Residue swaps in an antibody Fv directed at an anti-sigma factor

The target is an anti-sigma regulatory factor, a serine/threonine protein kinase from Bacillota: MEAVEKTFVASLEEIPNIVGFVSETAAAMGVHPKRLMHIELAVEEAVANICSYAYEIPPGEVTVKIAQESTMVRIEMSDTGVPFDPLAMETPDIKSELEKRQVGGLGIFLIRRMLDEVHYSRIGERNILSLAVHYGEK

The starting Fv, with heavy (H:) and light (L:) chains each numbered sequentially, is: VH: EVQLVESGGGLVKPGGSLKLSCAASGFTSSHLLNSWVRQTPEKRLEWVAMILDDGSNKYYPDSVKGRFTISRDNAKNTLYLQMSSLRSEDTAMYYCARLDLETLSFYWGQGTLVTVSA VL: DIQMTQSPASQSASLGESVTITCLASQTIKLFLAWYQQKPGKSPQLLIYAADMLADGVPSRFSGSGSGTKFSFKISSLQAEDFVSYYCQQMYGPAMTFGGGTKLEIK

Modelled complex:
């Protein structure tokens, strides 16, 4: 399988370029337009969090790799910051109507439900976030 | 086609209780976010309860917290809103709403009117 | 909760004109914004989702734009059926708050 890879400065200014790169590349690989919107939202959220939290002394870099697999397209985002999952679901204990959910948690919940795979790992000094969607409609 | 049909509205005195139901039909997934939204006589839209799929996570604004309880019955594919200690400001059209993941937006029922009046 | 400030609250316009309605969020909501149309006596109906995506069956004279905290909704070439109410809703925070609404009235 061929992969397309590009490294960006991990800055908020680069978010449109990163999202555009992922969206255009995934579209060229045959990803359905509705799934492109899901990918764009996921990448924007993940990159924004990497920019804000992954590096003690910003900016750092984020490397984005997009590859075709047999039934899906995989997007891997990696950085060399502190150990940090940019799409972590930090769900407060909200077992009663008196407790409040953190702002933004609904967005992350929705993003994770829209993707077919979401996986974070720390390998050596790198954070790796792997996202995948099936080709076609779903 | 997806349909959401609310029922259980009516006239109730202040301090009273009422239970709203929302029957869902014609859709293939029922595990998404469900909500109750009300529209006041002034035409303001206000969410009043939300429940996430599969969990017991429930959310309420301060205006109804402690008085309203959202619940669901998976076997009946029905969403409920138990309302107690009702006040005149709770007078509204109550809609149930269901999240569509493809559009990241709600599909709305037709509403059921609740009037709280002495 | 994330507050949504929708303006204007009401707008007069003539057939064939264009109007723009705005929503401001008190903090970023990314693209998690929807626009609804509500005709008298009916429930809200989706027009625009994800800030700028036109819902199926919605005429192309409707459009949306924006991201983050500032969002716009435009109707070009107003038709008689467009003189109703419009609401934005954010879906980034759990409160899923709405704008205050805009009533569009024919001159």
């Amino acid at each position: 399988m061929e992969a397309v890879e590009k490294t960006f400065v991990a800055s908020l200014e680069e978010i449109p370029n990163i999202v555009g790169f992922v969206s255009e590349t995934a579209a060229a690989m045959g990803v359905h337009p509705k799934r492109l919107m899901h990918i764009e939202l996921a990448v924007e959220e993940a990159v924004a969090n990497i920019c804000s939290y992954a590096y003690e002394i910003p900016p750092g870099e984020v490397t984005v790799k997009i590859a075709q697999e047999s039934t899906m397209v995989r997007i891997e985002m990696s950085d060399t910051g502190v150990p940090f999952d940019p799409l972590a679901m930090e769900t407060p204990d909200i077992k009663s109507e008196l407790e409040k959910r953190q702002v933004g948690g609904l967005g992350i919940f929705l993003i994770r439900r829209m993707l077919d795979e979401v996986h974070y790992s720390r390998i050596g000094e790198r954070n790796i976030l792997s996202l995948a969607v099936h080709y076609g409609e779903k | 086609e997806v349909q959401l049909v609310e029922s259980g509205g009516g006239l109730v005195k202040p301090g009273g209780s009422l239970k709203l139901s929302c029957a869902a039909s014609g859709f293939t997934s029922s595990h998404l976010l469900n909500s109750w939204v009300r529209q006041t006589p002034e035409k303001r839209l206000e969410w009043v309860a939300m429940i996430l799929d599969d969990g017991s996570n429930k959310y309420y604004p301060d205006s109804v917290k402690g008085r309203f309880t959202i619940s669901r019955d998976n076997a009946k594919n029905t969403l409920y809103l138990q309302m107690s200690s009702l006040r005149s400001e709770d007078t509204a059209m109550y809609y149930c709403a269901r999240l569509d993941l493809e559009t990241l937006s709600f599909y709305w029922g037709q509403g059921t009117l609740v009037t709280v009046s002495a | 909760d994330i507050q949504m400030t929708q303006s204007p609250a009401s707008q007069s316009a003539s057939l064939g004109e264009s109007v723009t309605i705005t929503c401001l969020a008190s903090q970023t909501i990314k693209l998690f914004l929807a626009w609804y149309q509500q005709k008298p006596g009916k429930s809200p109906q989706l027009l625009i989702y994800a800030a700028d995506m036109l819902a199926d069956g919605v005429p192309s004279r409707f459009s949306g734009s924006g991201s983050g905290t500032k969002f716009s909704f435009k109707i070009s070439s107003l038709q008689a059926e467009d003189f109703v109410s419009y609401y934005c809703q954010q879906m980034y925070g759990p409160a899923m708050t709405f704008g205050g609404g805009t009533k569009l009235e024919i001159k």

All structures and binding effects described here are computed predictions, with no measurement behind them.

The first trial, L:K30L, is predicted to bind far worse than the starting design, which remains the baseline. This CDR-L1 lysine lies against target E44 and forms a salt bridge with E45. Leucine cannot pair with either acid, but the variant cannot be placed reliably, so its contacts are unknown.

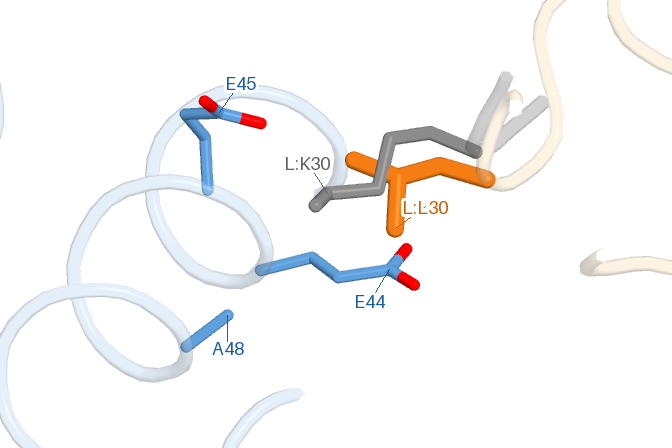
L:K30L overlaid on the starting pose, with the old side chain gray, the new one orange and target E44, E45 and A48 blue. Here and below, any dashes link polar atoms that lie close in one sampled model; the text follows the consensus of the predictions, so the two can differ.

Trial 2 combines L:K30R with L:L31K and ranks far higher, becoming the baseline. Arginine keeps the contacts with target E44 and E45, while L:K31 only grazes target L41, where leucine packed. Extra positive charge near the acids may help, although neither swap is tested alone.

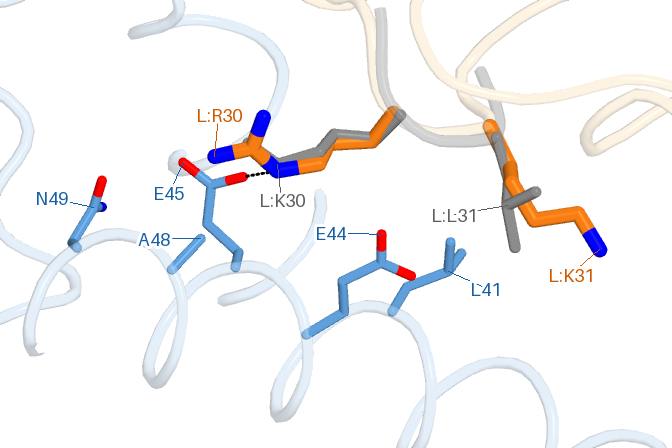
L:K30R and L:L31K near target L41, E44 and E45.

In trial 3, H:M50L, H:D53E, H:E102H and L:D56Y are predicted to diminish binding greatly. In CDR-H2, H:L50 largely loses methionine's packing against target L106, and H:E53 loses aspartate's salt bridge to R113. The other two swaps remove acids near target K34, possibly adding to the cost.

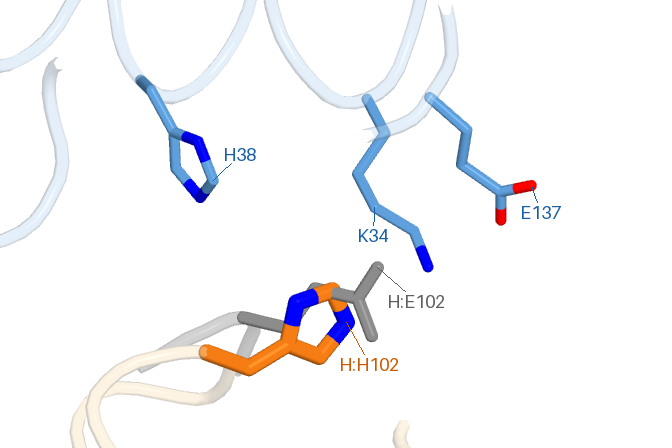
H:E102H near target K34, H38 and E137.

Trial 4 makes H:L104I, L:R30M, L:Y92R and L:G93R, and predicted binding is weaker. L:R92 takes over the salt bridge to target E45 from L:R30, but lacks tyrosine's backbone hydrogen bonds to L106 and G107. The pose shifts, and both H:I104 and L:F32 lose hydrophobic packing.

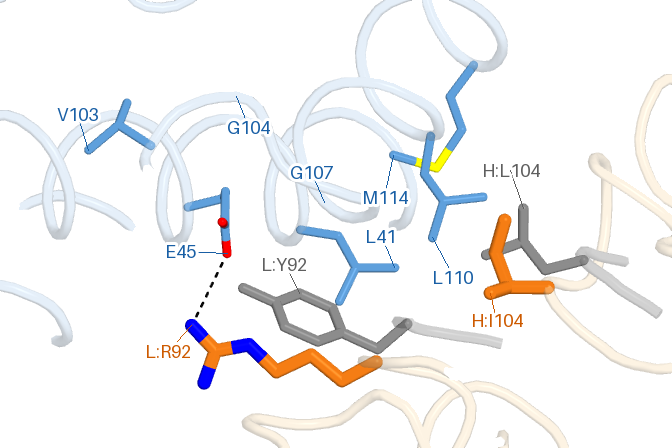
L:Y92R and H:L104I with target E45, G107, L110 and M114.

H:D54E, alone in trial 5, ranks lower. Neither acid at this CDR-H2 position keeps a stable contact with the target, so there is no direct explanation. Elsewhere, L:R30 gains a salt bridge to target E44, while L:F32 loses its packing against G107 and I111.

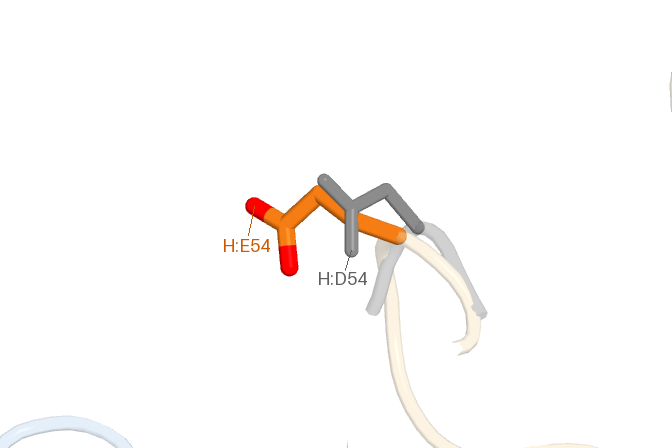
H:D54E, with the earlier binder overlaid on the new pose and no target residue near enough to draw.

With H:D53E and L:F32Y, trial 6 is predicted to bind much worse. The salt bridge to target R113 survives this time, but L:Y32 loses phenylalanine's contacts with L110 and I111, and L:Y92 loses hydrogen bonds to E45 and G107. The added hydroxyl may suit this hydrophobic patch poorly.

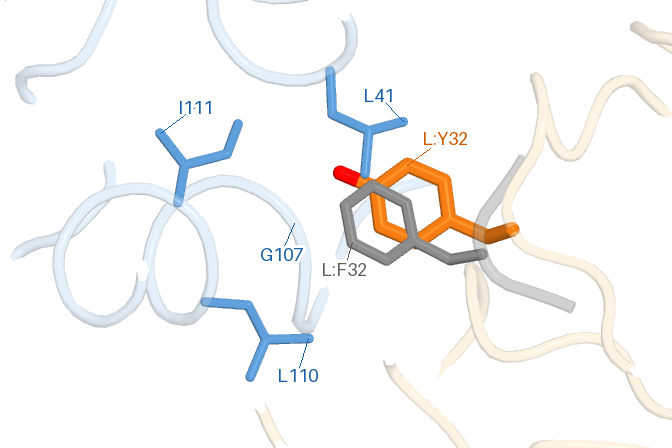
L:F32Y among target L41, G107, L110 and I111.

Trial 7 introduces L:M53R, which is predicted to boost binding and joins the baseline. Methionine at this CDR-L2 position has no lasting target contact, whereas arginine rests against M37 and forms a salt bridge with E40. Its long, positively charged side chain probably suits these neighbouring nonpolar and acidic residues.

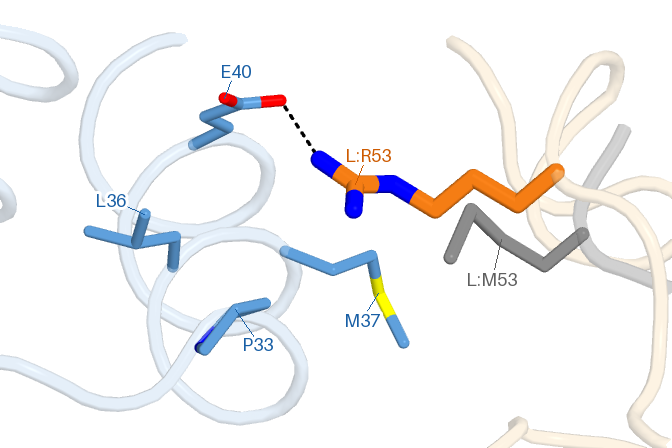
L:M53R beside target P33, L36, M37 and E40.

Trial 8 brings together L:F32W, L:M91L, L:Y92K and L:P94V, and ranks far lower. L:W32 covers the hydrophobic patch and hydrogen-bonds to target E45. L:K92 pairs with E45 too, but gives up tyrosine's packing on V103, G104 and G107, a loss that may outweigh the new contacts.

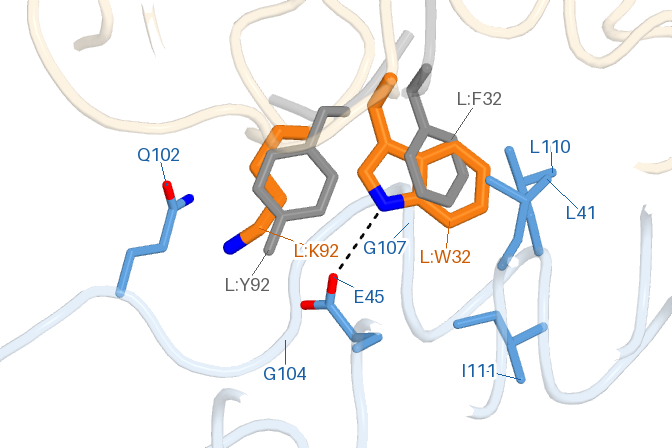
L:Y92K and L:F32W with target L41, E45, G104 and G107.

Trial 9 makes H:L32V, H:D54E, L:D52S and L:M96I. Predicted binding is stronger, and all four enter the baseline. H:V32 still touches target F109 and R113, L:I96 still touches L106, and the other two have no steady contact. New packing of H:D53 on F109 and L:M91 on L110 suggests an improved fit. No single swap can be credited, and H:D54E alone ranks lower in trial 5.

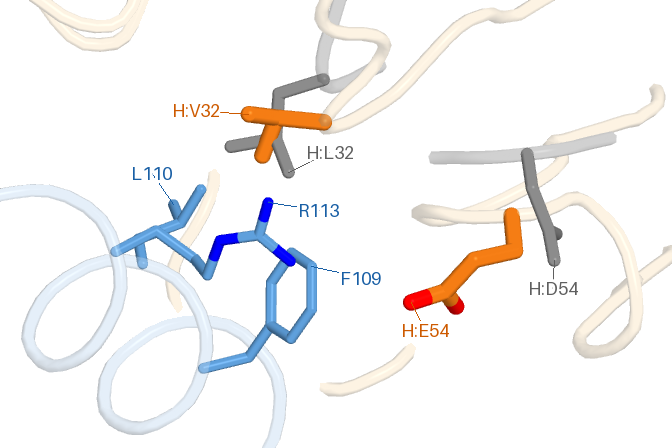
H:L32V and H:D54E with target F109, L110 and R113.

In trial 10, H:V32H, L:K31L, L:D56R and L:Y92W are predicted to diminish binding sharply. The salt bridge from L:D56 to target K34 gives way to two nearby positive charges, which probably repel. L:W92 keeps the backbone hydrogen bonds but loses tyrosine's bond to E45, while L:L31 regains packing on L41.

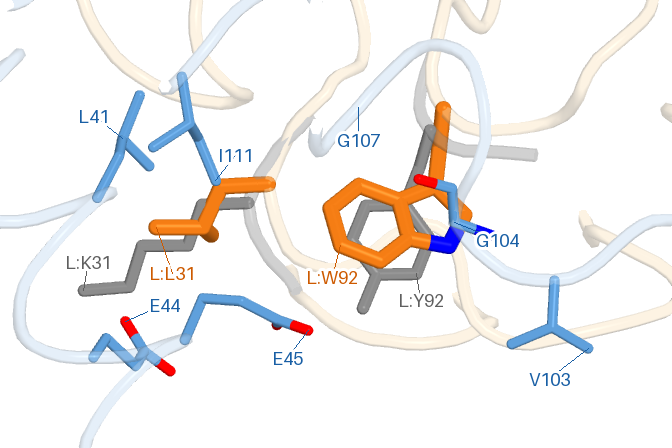
L:Y92W and L:K31L near target L41, E45, V103 and G107.

Trial 11, comprising H:L101Q, H:L104M, L:T28G and L:Y92W, ranks far lower. Tryptophan again lacks the hydrogen bond to target E45. In CDR-H3, H:Q101 gains a hydrogen bond to R113 but loses contact with H38 and M114, and added packing of H:M104 on L41 apparently does not compensate.

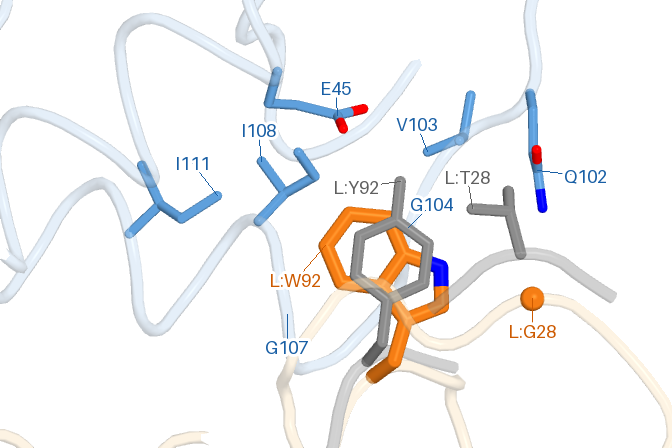
L:Y92W and L:T28G near target E45, V103, G104 and G107.

For L:R30L and L:P94V in trial 12, predicted binding is much weaker. L:V94 reaches target L98, and L:L30 still lies against E44 but cannot form the salt bridge to E45. As in the first trial, the missing charge is a likely cause.

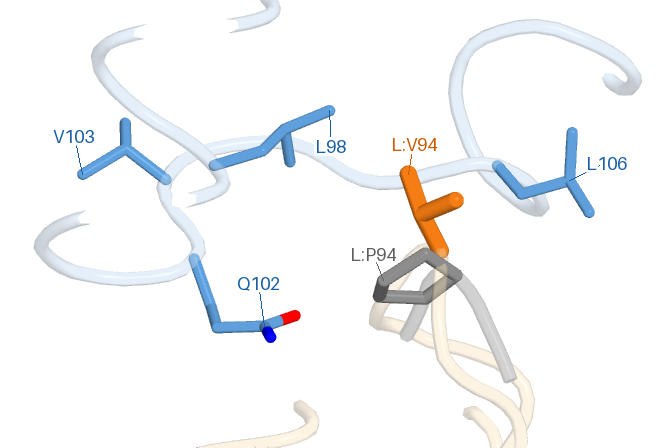
L:P94V beside target L98, Q102, V103 and L106.

Trial 13 pairs L:R53E with L:P94H and is predicted to bind far worse. Histidine gains contacts with target L98 and R101, but glutamate loses the salt bridge to E40 and most contact with M37. This fits the preference for arginine in trial 7, though removing proline may also disturb CDR-L3.

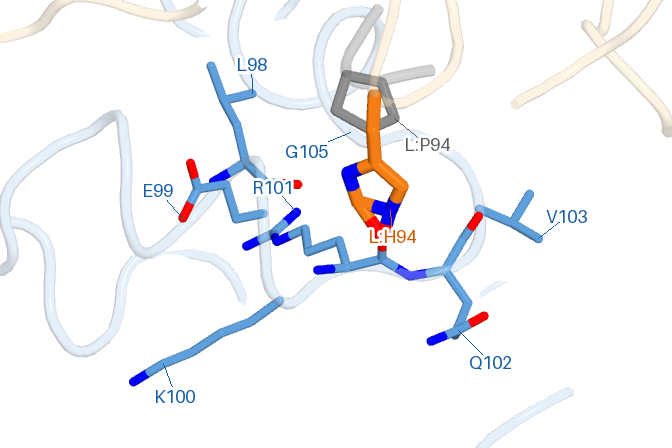
L:P94H near target L98, R101, Q102 and V103.

L:Y92L and L:G93V, in trial 14, together rank far lower. Of tyrosine's contacts, leucine retains only the backbone hydrogen bond to target L106, and valine merely brushes G104 and G105. The smaller leucine seems unable to span the gap from E45 to the target loop.

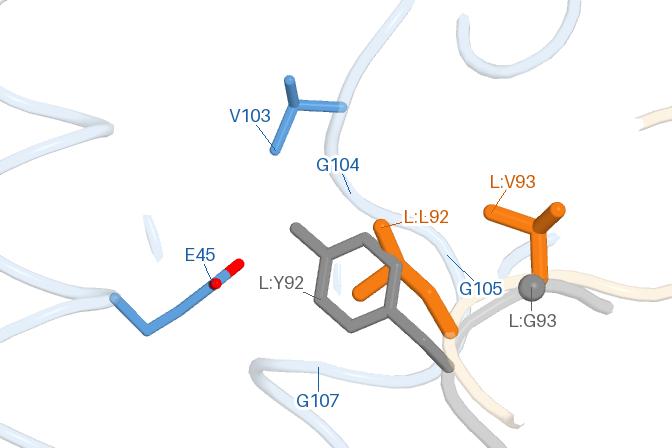
L:Y92L and L:G93V with target E45, V103, G104, G105 and G107.

Trial 15 tests H:L52W with L:R30H, and predicted binding is far weaker. Tryptophan keeps its packing on target F109 and adds L106. Histidine, usually uncharged, hydrogen-bonds to E44 and E45, which may be a poor substitute for arginine's salt bridge.

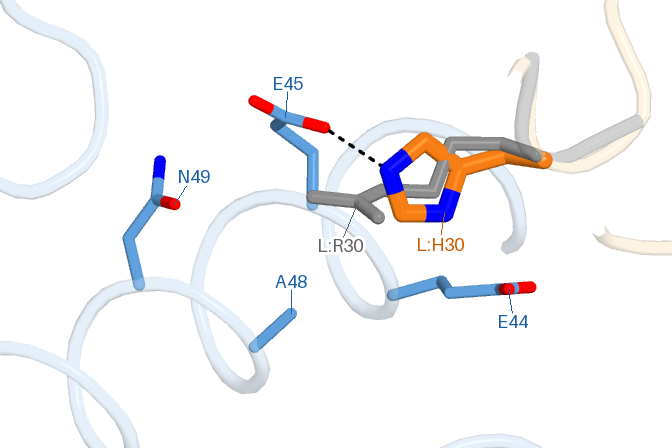
L:R30H beside target E44, E45, A48 and N49.

The best design is the baseline from trial 9, which is predicted to bind far better than the start. It carries H:L32V, H:D54E, L:K30R, L:L31K, L:D52S, L:M53R and L:M96I: VH: EVQLVESGGGLVKPGGSLKLSCAASGFTSSHVLNSWVRQTPEKRLEWVAMILDEGSNKYYPDSVKGRFTISRDNAKNTLYLQMSSLRSEDTAMYYCARLDLETLSFYWGQGTLVTVSA VL: DIQMTQSPASQSASLGESVTITCLASQTIRKFLAWYQQKPGKSPQLLIYAASRLADGVPSRFSGSGSGTKFSFKISSLQAEDFVSYYCQQMYGPAITFGGGTKLEIK

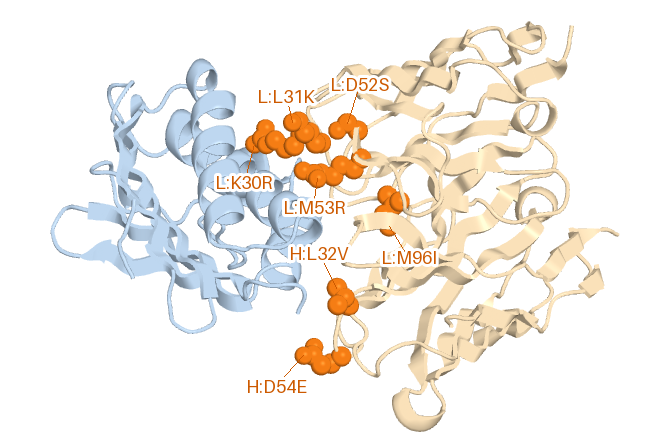
The final complex, with the target pale blue, the binder pale orange and side chains that differ from the start as orange spheres.

The predictions favor complementary charges around a hydrophobic core. L:R30 and L:R53 pair with target E45 and E40, while H:D53 meets target R113, and H:E102 and L:D56 meet target K34. L:F32 covers target L41, G107, L110 and I111, and L:Y92 links target E45 to the V103–G107 stretch through its hydroxyl, ring and backbone. Nonpolar side chains at H:32, H:33, H:52, H:99, H:101, H:104, L:91 and L:96 cover target L106, F109, L110 and M114.

The predictions disfavor removing the positive charge at L:30. Designs that replace L:Y92 or L:F32, or reverse the charge at L:53 or L:56, also rank lower, although those swaps always come with others. In these designs, new contacts generally do not make up for lost salt bridges or lost aromatic packing.